Mutations in an antibody against an acyl-CoA dehydrogenase

The target is acyl-CoA dehydrogenase from a Myxococcales bacterium, possibly a single domain of it: MSSEHDISPLARRCERLADDLLIIASESPALDAPPQVVALYGKLREAVAERTGEAPLFAVPRFGAGGGGTYGELALFAGQLAEVSATHAPG

The starting antibody Fv, numbered sequentially along each chain: VH: QVQLVQSGAEVKKPGASVKLSCKASGFTKTIRGLSWVRQAPGQGLEWMGEIRFYKGRTNYAQKFQGRVTITADTSTSTAYMELSSLRSEDTAVYYCAREPNFLEDEDVNNDGPYFGSWGQGTLVTVSS VL: DIQMTQSPSSLSASVGDKVTITCHASQGIEDDLAWYQQKPGKAPKPLIYAADILRSGVPSRFSGGGSGADYTLTISSLQPEDFATYYCQQGYSDPVTFGQGTKVEIK

Backbone model:
Amino acid sequence: MSSEHDISPLARRCERLADDLLIIASESPALDAPPQVVALYGKLREAVAERTGEAPLFAVPRFGAGGGGTYGELALFAGQLAEVSATHAPG
Amino acid sequence: QVQLVQSGAEVKKPGASVKLSCKASGFTKTIRGLSWVRQAPGQGLEWMGEIRFYKGRTNYAQKFQGRVTITADTSTSTAYMELSSLRSEDTAVYYCAREPNFLEDEDVNNDGPYFGSWGQGTLVTVSS
Amino acid sequence: DIQMTQSPSSLSASVGDKVTITCHASQGIEDDLAWYQQKPGKAPKPLIYAADILRSGVPSRFSGGGSGADYTLTISSLQPEDFATYYCQQGYSDPVTFGQGTKVEIK
Repeated sequence: MSSEHDISPLARRCERLADDLLIIASESPALDAPPQVVALYGKLREAVAERTGEAPLFAVPRFGAGGGGTYGELALFAGQLAEVSATHAPG
Repeated sequence: QVQLVQSGAEVKKPGASVKLSCKASGFTKTIRGLSWVRQAPGQGLEWMGEIRFYKGRTNYAQKFQGRVTITADTSTSTAYMELSSLRSEDTAVYYCAREPNFLEDEDVNNDGPYFGSWGQGTLVTVSS
Repeated sequence: DIQMTQSPSSLSASVGDKVTITCHASQGIEDDLAWYQQKPGKAPKPLIYAADILRSGVPSRFSGGGSGADYTLTISSLQPEDFATYYCQQGYSDPVTFGQGTKVEIK
């Protein structure tokens, strides 16, 4: 019996990151996100991938060594991550 | 430092409504939103709901669904909580509270929400 | 909803004592647990988040531990300013819920 407040904890964390990123991206979408923000995105992506596998995440990139993202890019991809997590969340 | 300042104490009769305010000040440019938490005399803490400023999204604890309305004015970083159909068991101190976000928290690796800043509390007394 | 049960509900201790408070969640919460200190007439003050990460400015005598559904708050050497009520809180799923509190009193 799912409702808005029954979304998976992981999906909720992804939504919260996306919301934070959108606040900044609304004014500064091209500004590079700090490494610790990129790392948080990466941690959440790996957690989602462990639950859903990689197939639903084909359009949701990893940011590797030497690569980062702008706030606009991370906001977009964190939003997609939240949607995948909510659609494929266990339980 | 973000500071949360709440409106003053209220005395209400059963069946009435109360509307409380909570203004965030200080370094508030990126504030995500606010939650409301209450504490009946001698009792523990009870989360009531939240509003996220970006899109005005609300999330209420099921116990309060239908009686609570949380709104916000993002231009002043102020949230409001209205509780209707008051009963004596609604007598409590009502706190607004804010979770840190990655721009102001010293540790971005936060896996779950917690409340880093709290208002001073507003006593609402419901008596006939 | 995830129910949070603290133990003990109250305790009496002397300055210098080691104090341990436990918090049991009705299901696993993956370390999404915070601890708060509250003194009479004051708002709660966050001490620990993510089960074991100390907030900046919180004395090192406070520590958190545990995993899964069972967590602890430890005060290694109780100080006069530590007499207060302590609450745990899960952030794992909505709604956010708190333990019922543990009052630490002077012996």

All structures and binding outcomes here are predicted by computer, and none is measured.

1. What happens if heavy-chain Pro113 goes to Ser and light-chain Asp32 to Glu? Computed binding is about level, so the starting design remains the incumbent, the best so far. Ser gives up the proline's packing against target Arg16, while Glu preserves the salt bridge to target Arg13. A new hydrogen bond from heavy-chain Asn101 to target Asp20 may offset the loss.

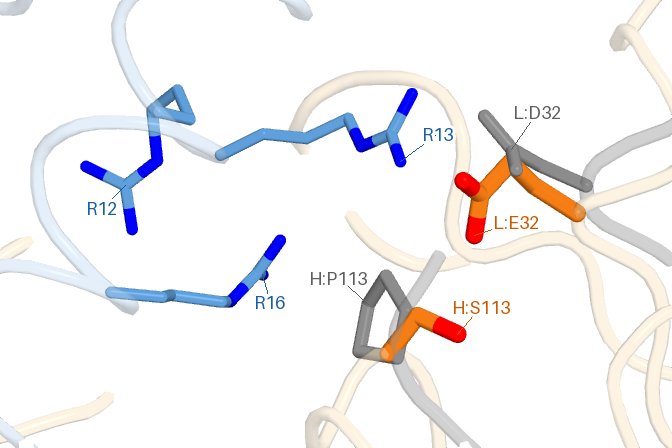
Heavy-chain Pro113 to Ser and light-chain Asp32 to Glu, with old side chains in gray, new ones in orange, and target Arg12, Arg13 and Arg16 in blue. Here and below, any dashes link polar atoms that lie close in one sampled model; the discussion ignores those that don't recur across predictions.

2. How does heavy-chain Phe102 to Leu fare? The modelled interaction gets stronger, and this variant becomes the incumbent. In CDR-H3, Phe lies against target Asp20, Leu21, Ile24 and Val37; Leu keeps Asp20 and Val37 and trades the others for Leu17. The smaller, flexible side chain may fit this largely nonpolar patch more easily. Heavy-chain Asp111 also gains a salt bridge to target Arg13.

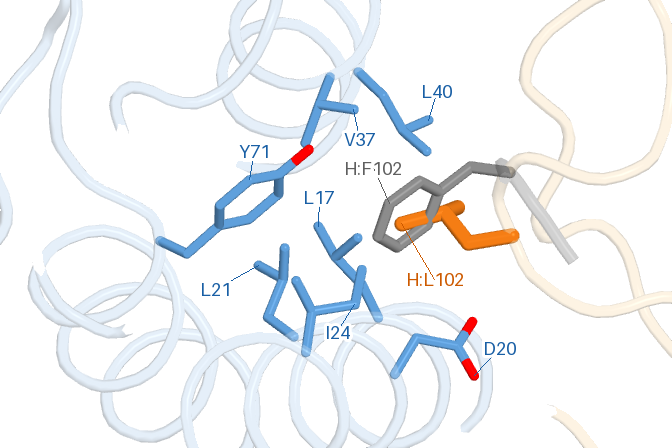
Heavy-chain Phe102 to Leu, with target Leu17, Asp20, Leu21, Ile24 and Val37.

3. What about heavy-chain Gly112 to Arg with light-chain Ser93 to Gly? The pair ranks higher, and both are carried forward. Gly112 only grazes the target, whereas Arg packs against target Arg13, despite the like charges of that residue and target Lys43. Its long aliphatic stem may supply the benefit. Light-chain position 93 just brushes target Arg12 either way, but its share cannot be separated.

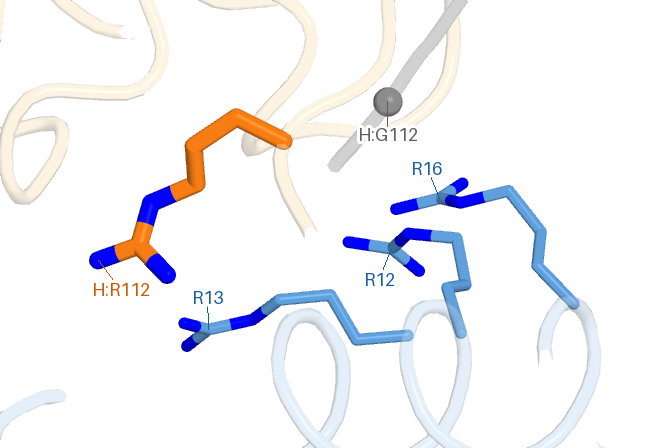
Heavy-chain Gly112 to Arg, with target Arg12, Arg13 and Arg16.

4. Suppose heavy-chain Tyr54 becomes Trp and Glu99 becomes Lys? Computed binding goes down sharply, and the incumbent stays. Trp retains the contact with target Leu22 and adds Ile23, while Lys loses Glu99's faint touch on target Arg16. Heavy-chain Arg112 also stops packing on target Arg13. Reversing a charge near an arginine-rich surface is a plausible cost, though either mutation could be responsible.

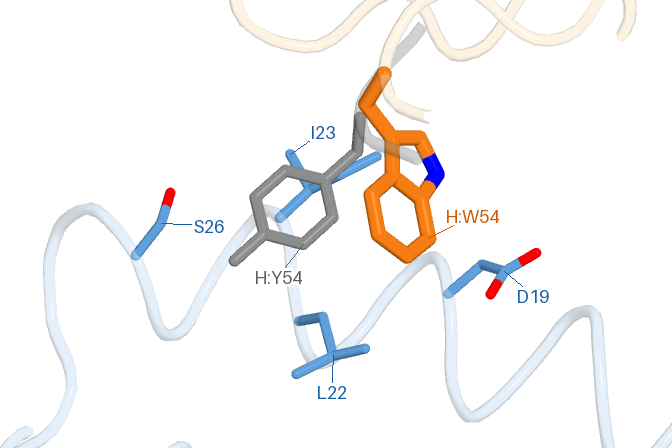
Heavy-chain Tyr54 to Trp, with target Asp19, Leu22 and Ile23.

5. What does heavy-chain Arg52 to Tyr do? It scores far below the incumbent and is dropped. This CDR-H2 arginine forms a salt bridge with target Asp19, which the neutral ring hardly reaches. With only one mutation involved, the inference is fairly direct: this acidic spot favors a positive partner.

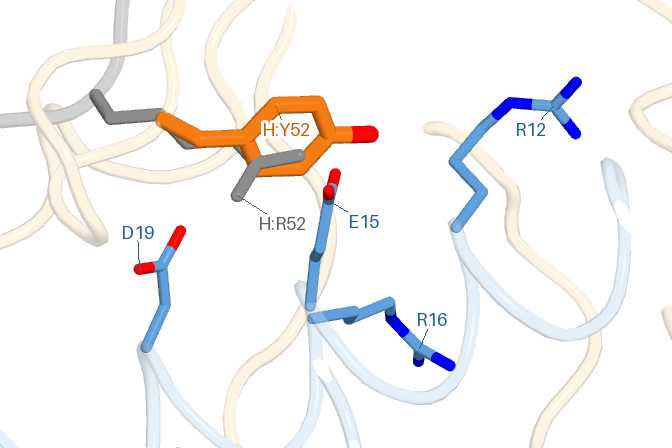
Heavy-chain Arg52 to Tyr, with target Glu15, Arg16 and Asp19.

6. How do heavy-chain Lys55 to His and Arg112 to Asn compare with the incumbent? They rank much lower, and neither is kept. His skims target Asp19 and Leu22, where Lys has no lasting contact. Asn removes the like-charge pairing with target Arg13 and Lys43, but also the packing on Arg13. That packing may be worth more than the repulsion costs, although His55 clouds the comparison.

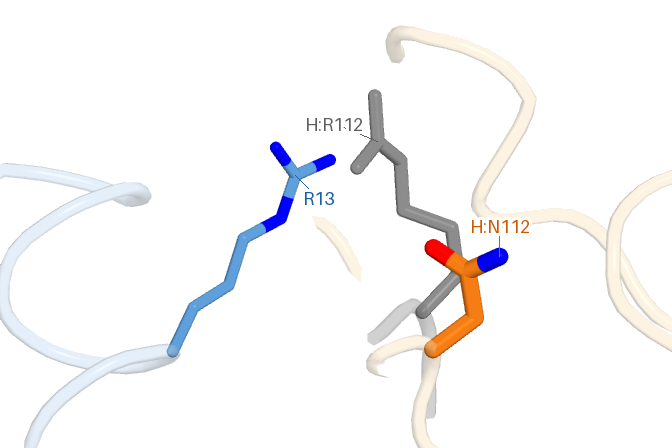
Heavy-chain Arg112 to Asn, with target Arg13.

7. And heavy-chain Leu103 to Gly? The modelled interaction gets much weaker, so Leu stays. It rests against target Ile24, and Gly has no side chain to take its place. Heavy-chain Arg32 and Asn101 lose packing contacts too, suggesting that the leucine both covers a nonpolar surface and steadies the surrounding interface.

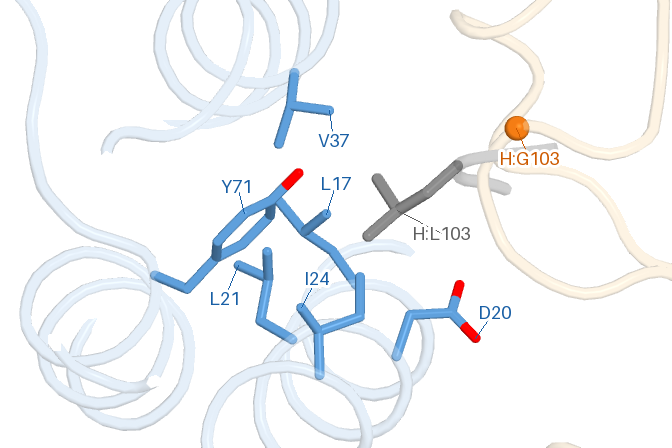
Heavy-chain Leu103 to Gly, with target Leu21, Ile24 and Val37.

8. What follows from heavy-chain Arg52 to Pro together with Leu103 to Phe? The variant ranks lower, leaving the incumbent in place. Pro forfeits the salt bridge to target Asp19, while Phe moves from the leucine's partner, target Ile24, onto Leu17, Asp20, Leu21 and Val37. The drop is milder than with Tyr52, so Phe may compensate in part, but it is never tried alone.

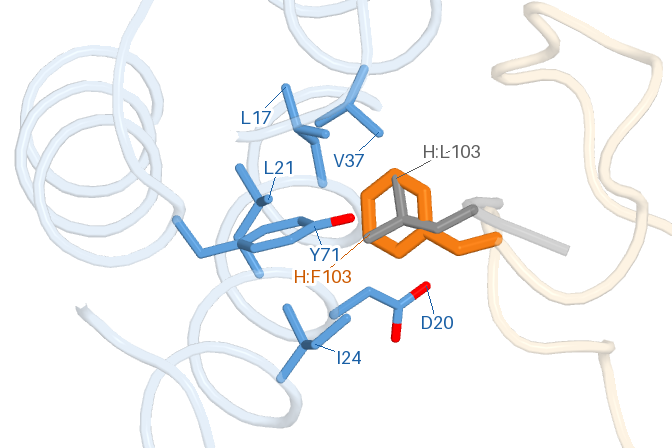
Heavy-chain Leu103 to Phe, with target Leu17, Asp20, Leu21, Ile24 and Val37.

9. What if heavy-chain Val108 and Arg112 both become Asp? This is predicted to be very harmful, and the variant is discarded. Val108 packs against target Gln36 and Arg112 against target Arg13, but the mutant cannot be placed reliably, so its contacts are unknown. Acid near a basic surface sounds attractive, yet this CDR-H3 is already rich in carboxylates, and more may strain it.

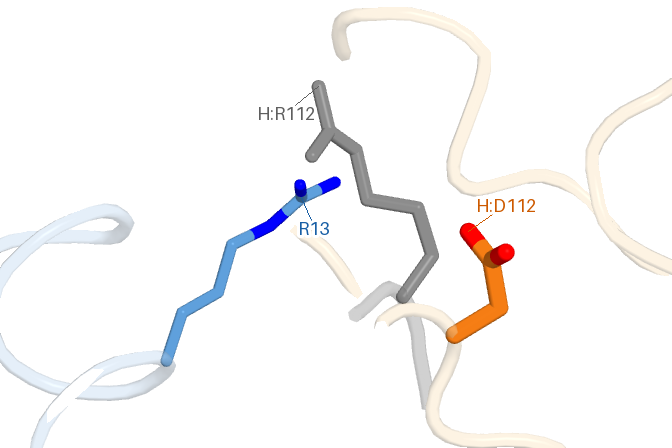
Heavy-chain Arg112 to Asp, with target Arg13.

10. Where do heavy-chain Arg32 to Val and Asp111 to Ser land? They score far below the incumbent and are set aside. Val still packs against target Asp19 and reaches Asp20 and Ile23, but cannot replace the CDR-H1 arginine's salt bridge to Asp20. Ser loses Asp111's bridge to target Lys43 and most of its contact with Leu40. Losing both charge pairs is a likely explanation.

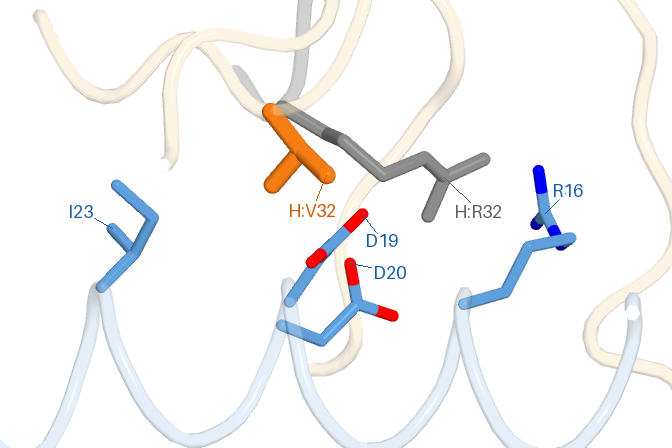
Heavy-chain Arg32 to Val, with target Arg16, Asp19, Asp20 and Ile23.

11. What comes of heavy-chain Asn101 to Ile with light-chain Val96 to Tyr? Computed binding goes up, making this the incumbent. Ile keeps Asn's packing on target Asp20 and extends to Ile23, a natural partner for a branched hydrocarbon. Tyr lightly touches target Arg12 and Arg16, where Val has no consistent contact. Heavy-chain Leu103 also picks up target Tyr71. Broader packing probably helps, though neither mutation can claim the gain alone.

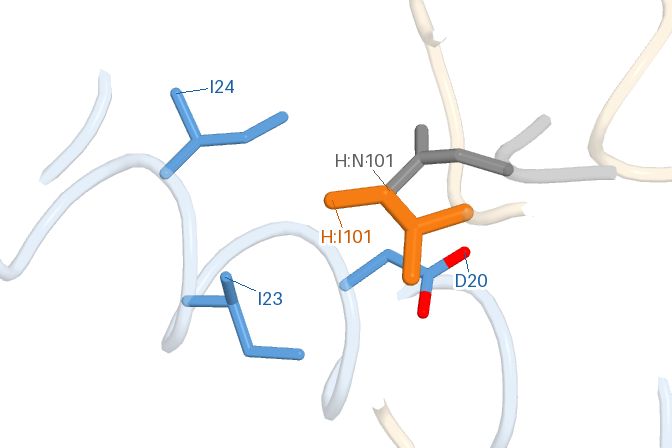
Heavy-chain Asn101 to Ile, with target Asp20, Ile23 and Ile24.

12. How about heavy-chain Arg112 to Pro and light-chain Gly93 to Asp? The modelled interaction gets far weaker, and the incumbent holds. Asp swaps glycine's backbone hydrogen bond to target Arg12 for a salt bridge, and light-chain Asp94 gains one too. Pro, however, abandons target Arg13 and only grazes Arg16. The new bridges apparently cannot make up for lost packing or a stiffened loop.

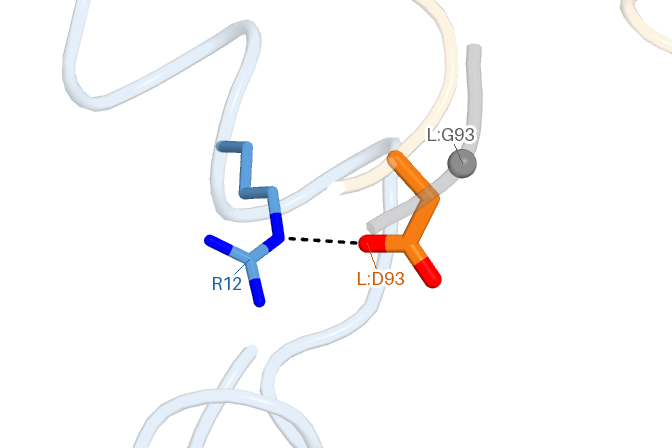
Light-chain Gly93 to Asp, with target Arg12.

13. What is the effect of heavy-chain Pro100 to His and Arg112 to Thr? The pair ranks much lower and is not retained. Pro100 brushes target Asp20 and Arg112 lies against target Arg13, but neither replacement keeps a stable contact. Thr may be too short, and removing the proline may loosen CDR-H3.

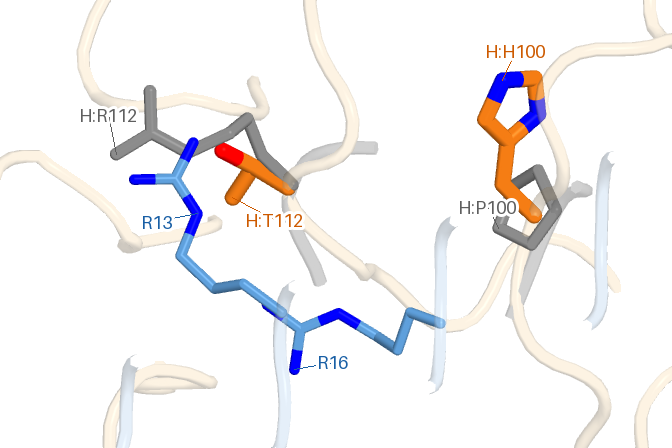
Heavy-chain Pro100 to His and Arg112 to Thr, with target Arg13 and Arg16.

14. Now suppose heavy-chain Lys29 goes to Phe and light-chain Gly91 to Thr? Computed binding goes down steeply, so both are dropped. Phe loses the lysine's salt bridge to target Glu27 and finds no substitute. Thr loses glycine's slight contact with target Arg12 and Arg16, and the antibody shifts on the target. The missing charge, the added bulk in CDR-L3, or both could be responsible.

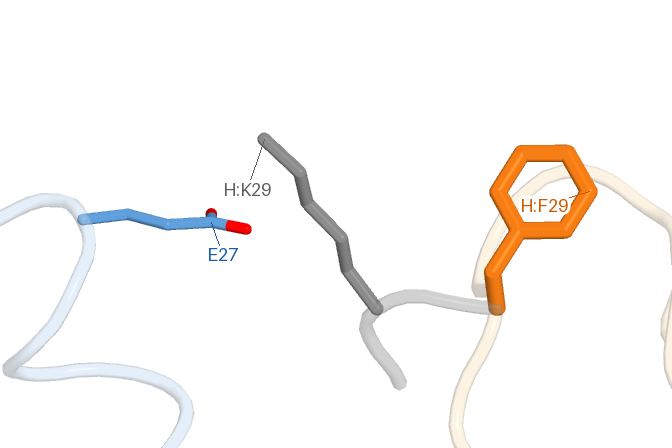
Heavy-chain Lys29 to Phe, with target Glu27.

15. How does heavy-chain Arg112 to Pro fare alongside light-chain Tyr96 to Trp? It scores far below the incumbent, which stays. Trp skims target Arg12 and Arg16 just as Tyr does, while Pro gives up target Arg13. Heavy-chain Leu103 and Asp111 also come away from target Tyr71 and Leu40, respectively. Two large drops now share Pro112, which casts suspicion on it without isolating it.

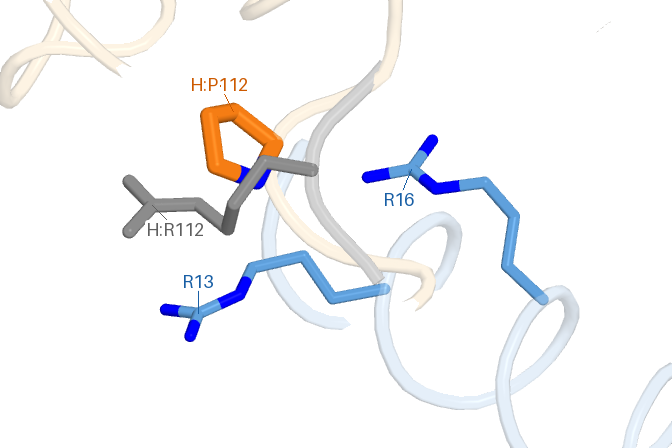
Heavy-chain Arg112 to Pro, with target Arg13 and Arg16.

16. What happens with heavy-chain Pro113 to Trp and light-chain Asp94 to Gln? The combination is predicted to be strongly harmful and is left behind. Each replacement keeps its predecessor's partner, target Arg16 for Trp and target Arg12 for Gln, so these contacts alone explain little. The antibody does sit differently, and heavy-chain Ile101 leaves target Asp20, perhaps because the bulky indole needs room.

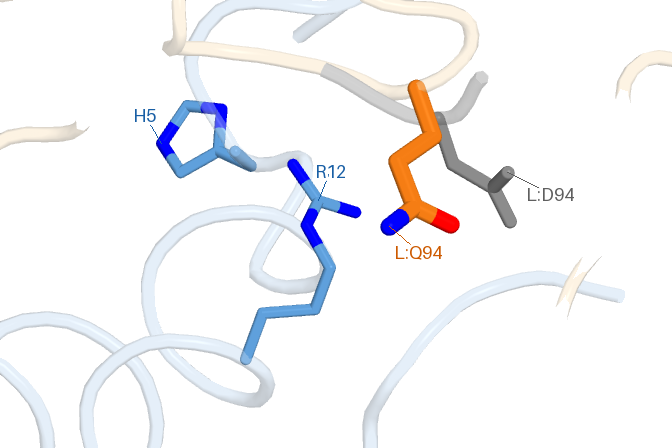
Light-chain Asp94 to Gln, with target His5 and Arg12.

17. What about heavy-chain Tyr54 to Arg with Arg112 to Leu? The modelled interaction gets stronger, and both join the incumbent. Arg54 preserves the tyrosine's packing on target Leu22 and adds a salt bridge to Asp19. Leu112 preserves the packing on target Arg13 without bringing a like charge to it. Both make chemical sense, but their contributions cannot be separated.

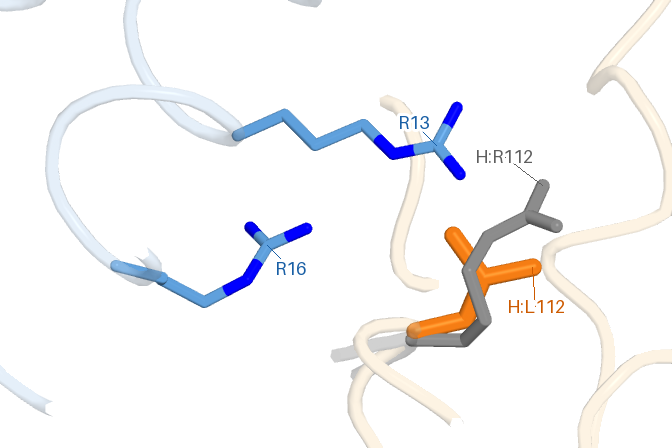
Heavy-chain Arg112 to Leu, with target Arg13 and Arg16.

That variant is the best overall, ranking far above the start with a confidently modelled interface. It carries heavy-chain Tyr54 to Arg, Asn101 to Ile, Phe102 to Leu and Gly112 to Leu, plus light-chain Ser93 to Gly and Val96 to Tyr.

Its sequence is: VH: QVQLVQSGAEVKKPGASVKLSCKASGFTKTIRGLSWVRQAPGQGLEWMGEIRFRKGRTNYAQKFQGRVTITADTSTSTAYMELSSLRSEDTAVYYCAREPILLEDEDVNNDLPYFGSWGQGTLVTVSS VL: DIQMTQSPSSLSASVGDKVTITCHASQGIEDDLAWYQQKPGKAPKPLIYAADILRSGVPSRFSGGGSGADYTLTISSLQPEDFATYYCQQGYGDPYTFGQGTKVEIK

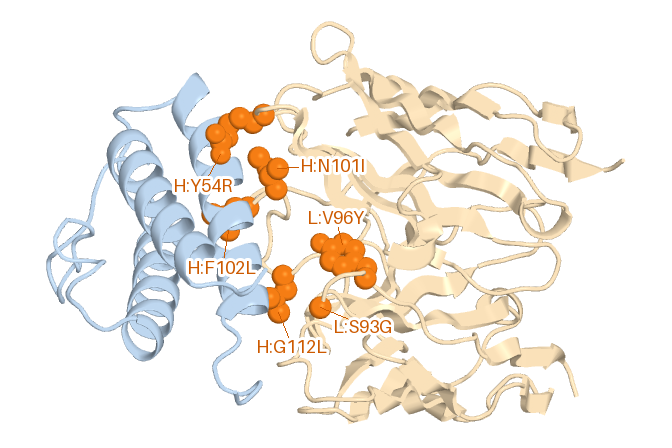
The whole final complex, with the target in pale blue, the antibody in pale orange and side chains that differ from the start as orange spheres.

So what does this target want? The predictions favor positive side chains along its acidic helical face: heavy-chain Lys29 for target Glu27, Arg32 for Asp20, Arg52 and Arg54 for Asp19, and Arg57 for Glu15. They favor aliphatic side chains at heavy-chain 101 to 103, covering target Asp20, Ile23, Val37 and Tyr71. Single mutations give the clearest support to heavy-chain Arg52, Leu102 and Leu103.

For the target's arginines, the predictions favor packing as well as charge. Heavy-chain Asp111 bridges to target Arg13 while Leu112 lies against it, and heavy-chain Pro113 rests on target Arg16. Light-chain Tyr92 and Asp94 hold target Arg12, with Tyr92 also covering target Pro9.

The computed results argue against removing the charge at heavy-chain 52 or the side chain at 103. Less certainly, since these come from paired mutations, they disfavor neutralizing heavy-chain 29, 32 or 111, placing proline or a short polar residue at heavy-chain 112, and adding bulk at heavy-chain 113 or light-chain 91.